# Substitutions in a nanobody directed at a grass stress-response protein

The starting design is a nanobody (VHH) modelled against a largely helical surface of a stress-response A/B barrel domain-containing protein from Poaceae. All structures and effects on binding described here are computed rather than measured.

Target sequence: MAPRSIALALRSSLQSHSECGMGEVKHLCLVKFKEGVVVEDVLKGMADLAAQMDMVKSFEWGQDVLNQEMLTQGFTHVFSLTFASADDLTAYVSHEKHAAFAATFMAALEKVVVIDFPVAIAKPPPQA

Starting nanobody: QVQLQESGGGLVQPGSSLRLSCAASGFTFSKYAMAWVRQAPGKGPEWVSSISSESDFKWYATSVKGRFSISRDNPSKTLYLQMNSLRPEDSAVYYCARLEYTPEELLRAYRGQGTQVTVSS

Folding the sequences together gives this model.
């Protein structure tokens, strides 16, 4: 039995939320890199991909600073991409440029968790 | 049926150059991103480089960046890997791979039989 694909699960979930008139959607990846990976090159590659993909509204990443493995479950880095809509996220994950990077990105990872969610804001950011 | 045939490997000395080719048939080559993957004896596969369908996005593994150059010619349905400044650690069987377009098939890659590159002093 073939495992359920990430893209199929994303479409089902996002279609349900987009029917409610949702705004921005975030694509969140928690990762741990394999030993020997030059993490800076992977980060550069992701940034280069995001810069070429008009549907990517923003891209942020960071490294865990406290190293409390029980709480982090061994993940060390997070990647967060923001899309204006569920349709934009779908266009991103099915784009051939994404495929060109994603295979090499996944090969650099010991493990990964992906969560996609429509943004709900309880406390808006301060106005400039 | 999807077919990929690699060629251009050989036995060379360190510092030499080689150009690998991959002839593709059985699919619309210009619609797919492509990659080179290599495998040395006793090691798992290593992704070397990838290229988008229109060559406007390219990726290289750190171990080859600055020495290898990926390219493609869509009219002739051919993928290339120019390998300069070869080192003994570049010795492997090199495979070209078609990257899947849809997310459901992203983890599946068609590849050919490979071409052997051996770099020895």
């Amino acid at each position: 039995m073939a495992p359920r694909s990430i893209a199929l699960a994303l479409r089902s979930s996002l279609q349900s939320h987009s029917e409610c008139g949702m705004g921005e959607v975030k694509h969140l990846c928690l990762v741990k890199f394999k030993e020997g990976v030059v993490v800076e090159d992977v980060l550069k590659g992701m940034a280069d991909l995001a810069a070429q993909m008009d549907m990517v509204k923003s891209f942020e990443w960071g490294q865990d600073v406290l190293n409390q493995e029980m709480l982090t479950q061994g993940f060390t880095h997070v990647f967060s991409l923001t899309f204006a809509s569920a349709d934009d996220l779908t266009a991103y994950v099915s784009h051939e440029k994404h495929a060109a990077f994603a295979a090499t990105f996944m090969a650099a990872l010991e493990k990964v968790v992906v969560i996609d969610f429509p943004v709900a804001i309880a406390k808006p950011p301060p106005q400039a | 049926q999807v077919q990929l045939q690699e060629s251009g490997g050989g036995l060379v000395q360190p510092g030499s150059s080689l150009r690998l080719s991959c002839a593709a048939s059985g699919f619309t080559f210009s619609k797919y991103a492509m990659a080179w993957v290599r495998q040395a004896p006793g090691k798992g596969p290593e992704w070397v480089s990838s290229i988008s369908s229109e060559s406007d996005f390219k990726w290289y593994a750190t171990s080859v960046k600055g020495r290898f150059s990926i390219s493609r010619d869509n009219p002739s349905k051919t993928l290339y890997l120019q390998m300069n400044s070869l080192r003994p650690e570049d010795s492997a069987v090199y495979y070209c791979a078609r990257l899947e377009y849809t997310p459901e098939e992203l983890l599946r890659a068609y590849r050919g039989q490979g071409t052997q590159v051996t770099v020895s002093s």

Residues are numbered sequentially along each chain, without an antibody numbering scheme. The binder's Ala33 (CDR1), Ser50 (CDR2) and Leu99 (CDR3) gather around target Ala100. Within CDR2, Ser53 and Asp56 make polar contacts with target Glu96 and Lys97, while Phe57 and Trp59 lie against target Phe101 and its neighbours. Framework Trp47 rests on target Ala103, Thr104 and Ala107. Each step is compared with the parent, the best design up to that point.

## Alanine 33 to valine

Once alanine 33 is changed to valine, the binder is predicted to hold the target far more loosely. The parent's methyl group touches target Ala100, whereas the variant has no reliable pose. A branched side chain may be too bulky here, and the parent stays.

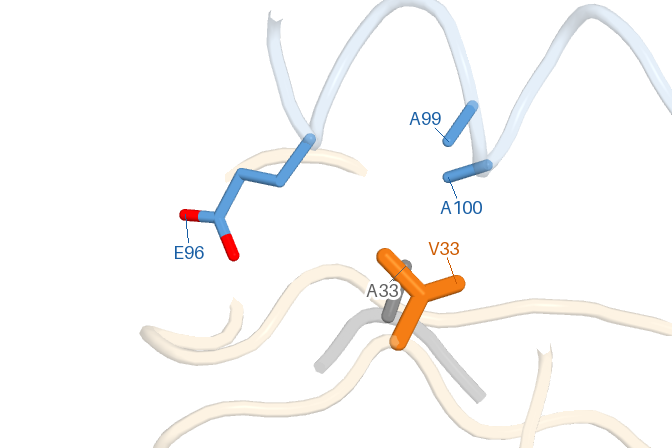
Alanine 33 to valine, with the old side chain in gray, the new one in orange and target Glu96, Ala99 and Ala100 in blue. Throughout, dashed lines are the polar contacts of just the one model drawn; the text counts only contacts that most of the models share.

## Serine 53 to asparagine

With serine 53 changed to asparagine, computed affinity decreases relative to the parent. Serine hydrogen-bonds to target Glu96 through both backbone and side chain. The variant cannot be placed confidently, perhaps because the longer amide disturbs this geometry, and serine is retained.

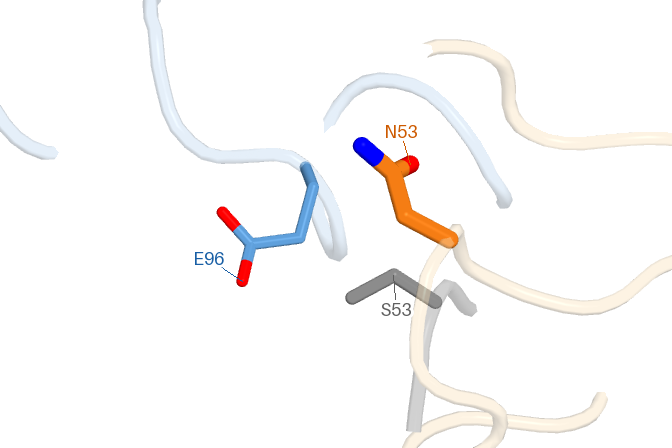
Serine 53 to asparagine, beside target Glu96.

## Serine 52 to alanine and serine 53 to glycine

Two substitutions are made in CDR2, serine 52 to alanine and serine 53 to glycine, and predicted binding is about the same. Ala52 rests on target Lys97, which serine only grazed, and Gly53 keeps just the backbone hydrogen bond to target Glu96. The pose shifts, losing contacts that include the salt bridge from binder Asp56 to target Lys97. The new packing may offset these losses, but the parent stays.

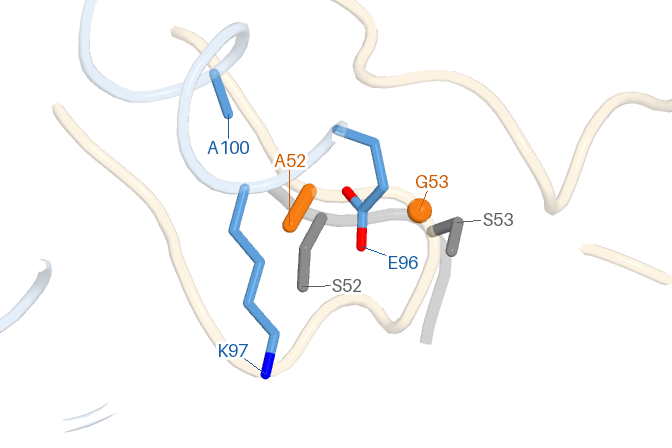
Serine 52 to alanine and serine 53 to glycine, with target Glu96, Lys97 and Ala100.

## Serine 50 to methionine and serine 52 to phenylalanine

For serine 50 to methionine with serine 52 to phenylalanine, binding is expected to deteriorate sharply. Ser50 hydrogen-bonds to the backbone of target Ala100, which a methionine side chain cannot do, and both replacements add bulk near the helix. Either could explain why no dependable pose emerges. Neither is kept.

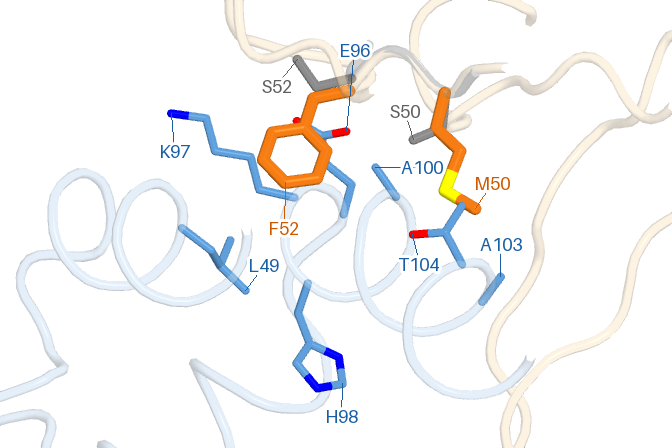
Serine 50 to methionine and serine 52 to phenylalanine, laid onto the parent's pose near target Glu96, Lys97 and Ala100.

## Alanine 33 to leucine

Once alanine 33 is changed to leucine, modelled binding is far weaker. Alanine's contact with target Ala100 gives way to an uncertain placement, as with valine, suggesting that there is no room for extra hydrophobic surface. Alanine remains.

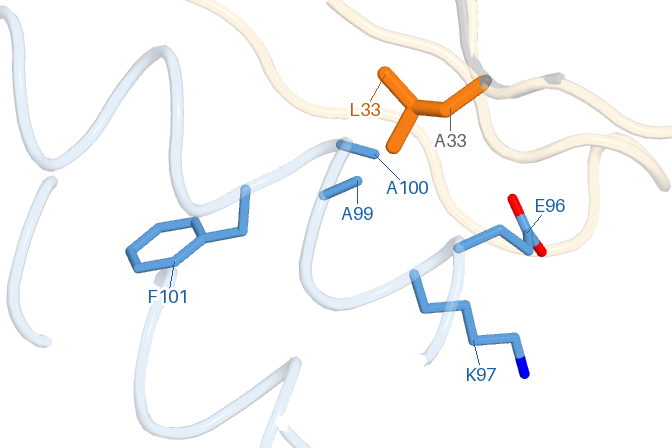
Alanine 33 to leucine, laid onto the parent's pose near target Glu96, Ala99 and Ala100.

## Serine 52 to lysine and leucine 99 to valine

The variant combines serine 52 to lysine with leucine 99 to valine; predicted affinity falls far below the parent's. No trustworthy pose results. Lysine may bring a like charge close to target Lys97, and the shorter valine may lose leucine's contact with target Ala100, but the effects cannot be separated. Both are dropped.

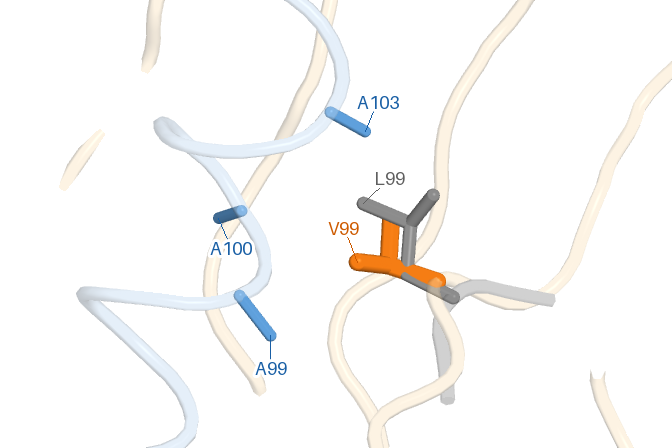
Leucine 99 to valine, laid onto the parent's pose beside target Ala99, Ala100 and Ala103.

## Phenylalanine 57 to leucine and glutamate 100 to lysine

This step changes phenylalanine 57 to leucine and glutamate 100 to lysine, and the predicted outcome is an improvement. Leu57 still touches target Asp48, Leu49, Gln52 and Lys97 but gives up Ala100 and Phe101. In the shifted pose, binder Trp59 reaches target Ala100, and binder Lys65 meets target Asp41, which loses its hydrogen bond to binder Thr62. Position 100, in CDR3, only brushes target Ala99 before and after.

The smaller leucine may let the binder settle more favorably, although neither substitution is tested alone. Both enter the new parent.

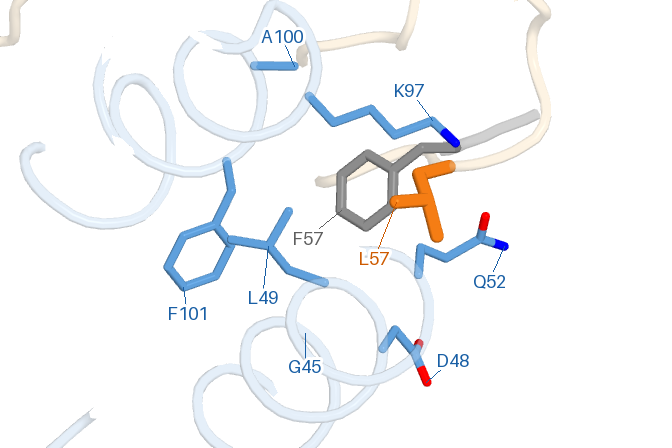
Phenylalanine 57 to leucine, with target Asp48, Leu49, Gln52, Lys97, Ala100 and Phe101.

## Leucine 99 to tyrosine and tyrosine 101 to phenylalanine

For leucine 99 to tyrosine with tyrosine 101 to phenylalanine, binding is expected to deteriorate. Tyr99 adds target Ala103 to leucine's contacts with Ala99 and Ala100, while binder Phe101 loses tyrosine's faint contacts with target Ser94 and His98. Binder Ser50 also loses its hydrogen bond to target Ala100, which may outweigh the added packing. The parent stays.

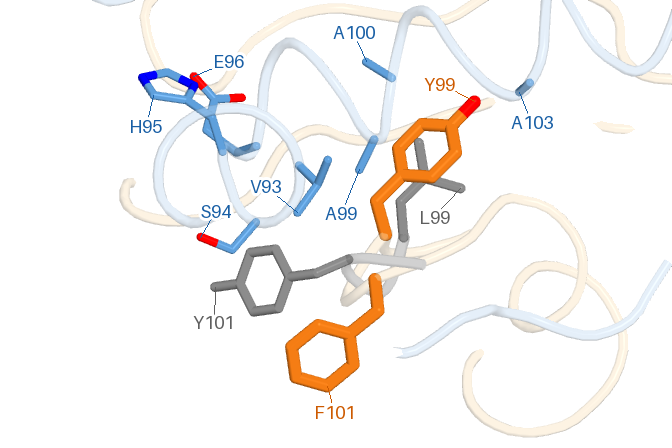
Leucine 99 to tyrosine and tyrosine 101 to phenylalanine, with target Val93, Ser94, Ala99, Ala100 and Ala103.

## Leucine 57 to glutamine and tryptophan 59 to valine

Once leucine 57 is changed to glutamine and tryptophan 59 to valine, the binder is predicted to bind far more loosely. The parent's Trp59 hydrogen-bonds to the backbone of target Gly45 and lies across Leu49, Ala100, Phe101 and Thr104. Valine probably cannot cover this patch, and glutamine makes the adjacent packing position polar. The variant lacks a convincing pose and is discarded.

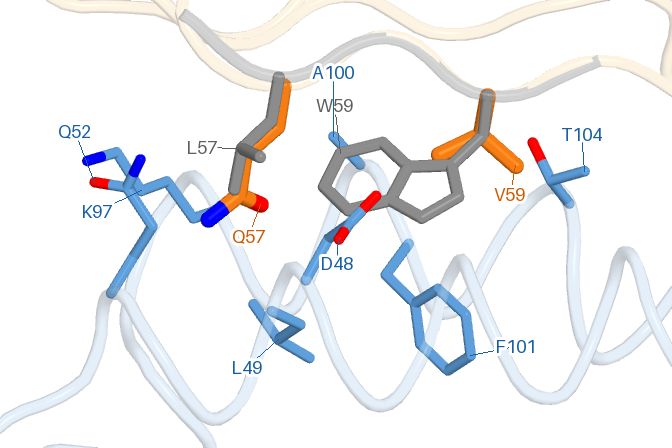
Leucine 57 to glutamine and tryptophan 59 to valine, laid onto the parent's pose near target Leu49, Gln52, Phe101 and Thr104.

## Alanine 33 to valine and tryptophan 59 to aspartate

With alanine 33 changed to valine and tryptophan 59 to aspartate, computed affinity drops steeply. The binder's placement is unresolved. Aspartate would put a charge on the mostly nonpolar patch that the indole covers, but Val33 was already damaging in the starting design, so aspartate's share is unknown. Neither is retained.

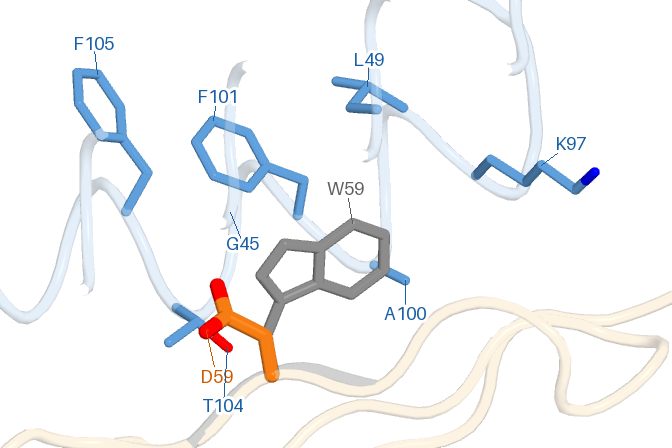
Tryptophan 59 to aspartate, laid onto the parent's pose near target Gly45, Leu49, Phe101 and Thr104.

## Aspartate 56 to glutamine and proline 103 to lysine

The substitutions are aspartate 56 to glutamine and proline 103 to lysine, and the predicted outcome is a large decline in binding. Glutamine cannot keep the salt bridge to target Lys97. Pro103 only skims target Ala102 and Met106, but its rigidity may help shape CDR3. Without a reliable pose, both explanations are tentative, and the parent stays.

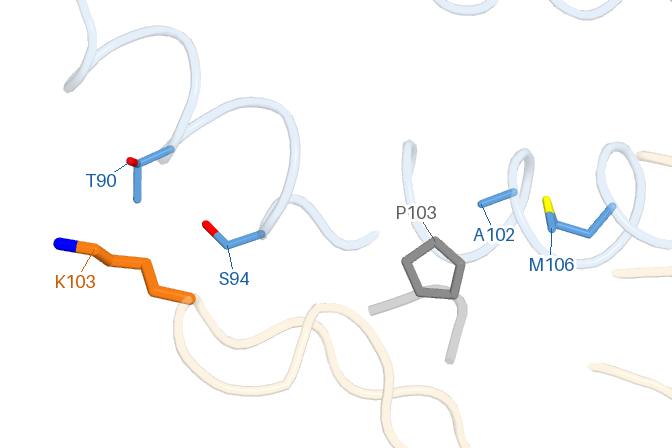
Proline 103 to lysine, laid onto the parent's pose near target Thr90, Ser94, Ala102 and Met106.

## Lysine 100 to aspartate

For lysine 100 to aspartate, binding is expected to improve. Lysine grazes target Ala99, whereas aspartate has no persistent target contact; the pose shifts, and binder Leu99 leaves target Ala100. These contacts do not explain the gain, although the result suggests that the earlier improvement did not require lysine. Asp100 is carried forward.

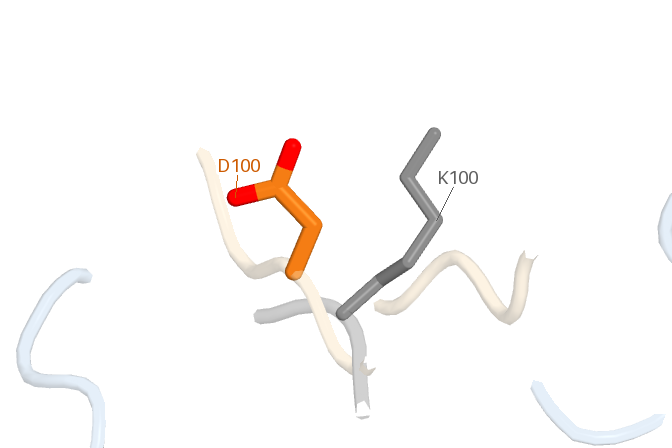
Lysine 100 to aspartate, with no target residue near enough to be drawn.

## Lysine 58 to isoleucine and leucine 106 to glycine

Once lysine 58 is changed to isoleucine and leucine 106 to glycine, the binder is predicted to bind more tightly. Neither position, in CDR2 and CDR3 respectively, holds a steady target contact before or after. An indirect effect on loop shape is possible, but the contacts offer no explanation. The pair joins the parent.

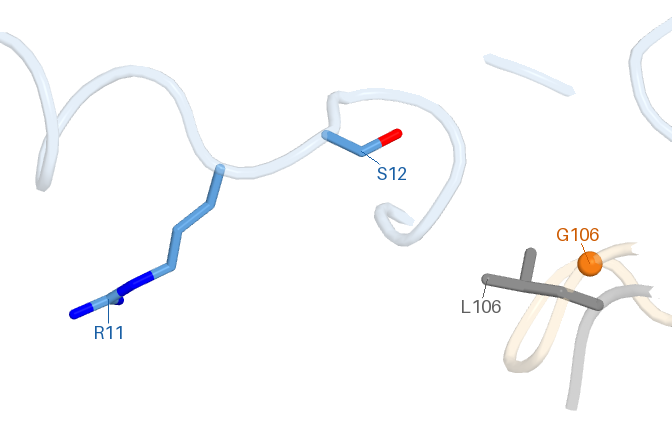
Leucine 106 to glycine, with target Arg11 and Ser12.

## Serine 52 to alanine and serine 53 to proline

The variant pairs serine 52 to alanine with serine 53 to proline; modelled affinity decreases. In the parent, Ser52 lies against target Lys97 and Ser53 hydrogen-bonds to target Glu96. The variant sits differently, with the Ala52 backbone bonded to target Thr104 and Pro53 on target Ala100. Proline has neither a backbone NH nor a hydroxyl, making it the likelier cause, since Ala52 was tolerated beside glycine. Both serines remain.

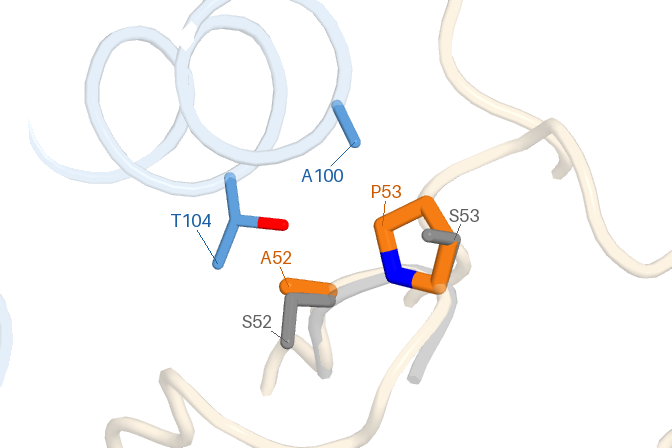
Serine 52 to alanine and serine 53 to proline, with the parent laid onto the new pose near target Ala100 and Thr104.

## Alanine 33 to histidine

This step changes alanine 33 to histidine, and predicted binding declines severely. Alanine fits against target Glu96 and Ala100, while the histidine variant finds no well-defined pose. Crowding is again plausible, and the substitution is rejected.

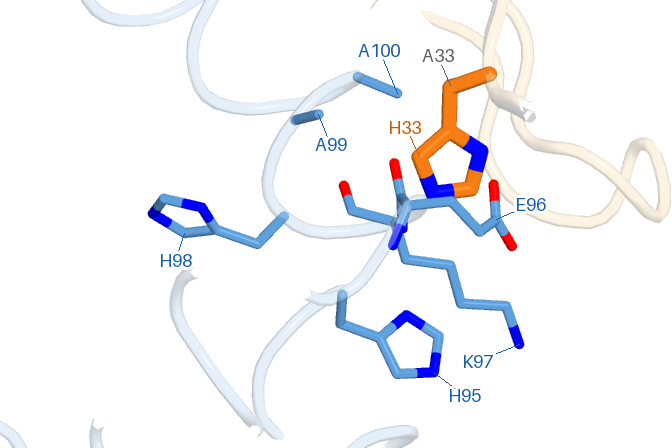
Alanine 33 to histidine, laid onto the parent's pose beside target His95 through Ala100.

## The best design and what the target favors

The best design carries phenylalanine 57 to leucine, lysine 58 to isoleucine, glutamate 100 to aspartate and leucine 106 to glycine. It is predicted to bind far better than the starting design, with moderate confidence in the modelled interface.

Final nanobody: QVQLQESGGGLVQPGSSLRLSCAASGFTFSKYAMAWVRQAPGKGPEWVSSISSESDLIWYATSVKGRFSISRDNPSKTLYLQMNSLRPEDSAVYYCARLDYTPEEGLRAYRGQGTQVTVSS

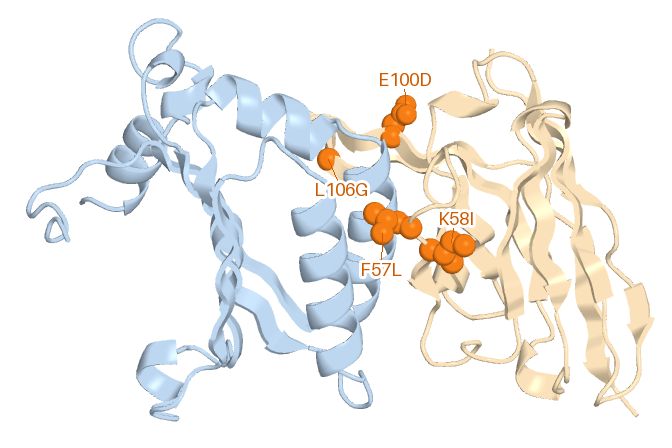
The final complex, with the target in pale blue, the binder in pale orange and side chains that differ from the start as orange spheres.

The predictions favor small binder residues against the target helix bearing Glu96 and Ala100: alanine at 33, hydrogen-bonding serines at 50 and 53, and a compact residue at 52. Around them, they favor hydrophobic packing, with leucine at 57 near target Leu49 and a broad tryptophan at 59 over target Phe101 and Thr104. Binder Trp47, Leu99, Tyr101, Pro103 and Leu107 extend this packing in the final model, while binder Asp56 and Lys65 form salt bridges with target Lys97 and Asp41, respectively.

Away from direct contact, the predictions prefer binder Asp100 and the pairing of Ile58 with Gly106. They disfavor larger residues at 33 and asparagine at 53. On the less separable evidence of paired substitutions, they also argue against bulk at 50 and 52, proline at 53, and replacing Asp56, Trp59 or Leu99.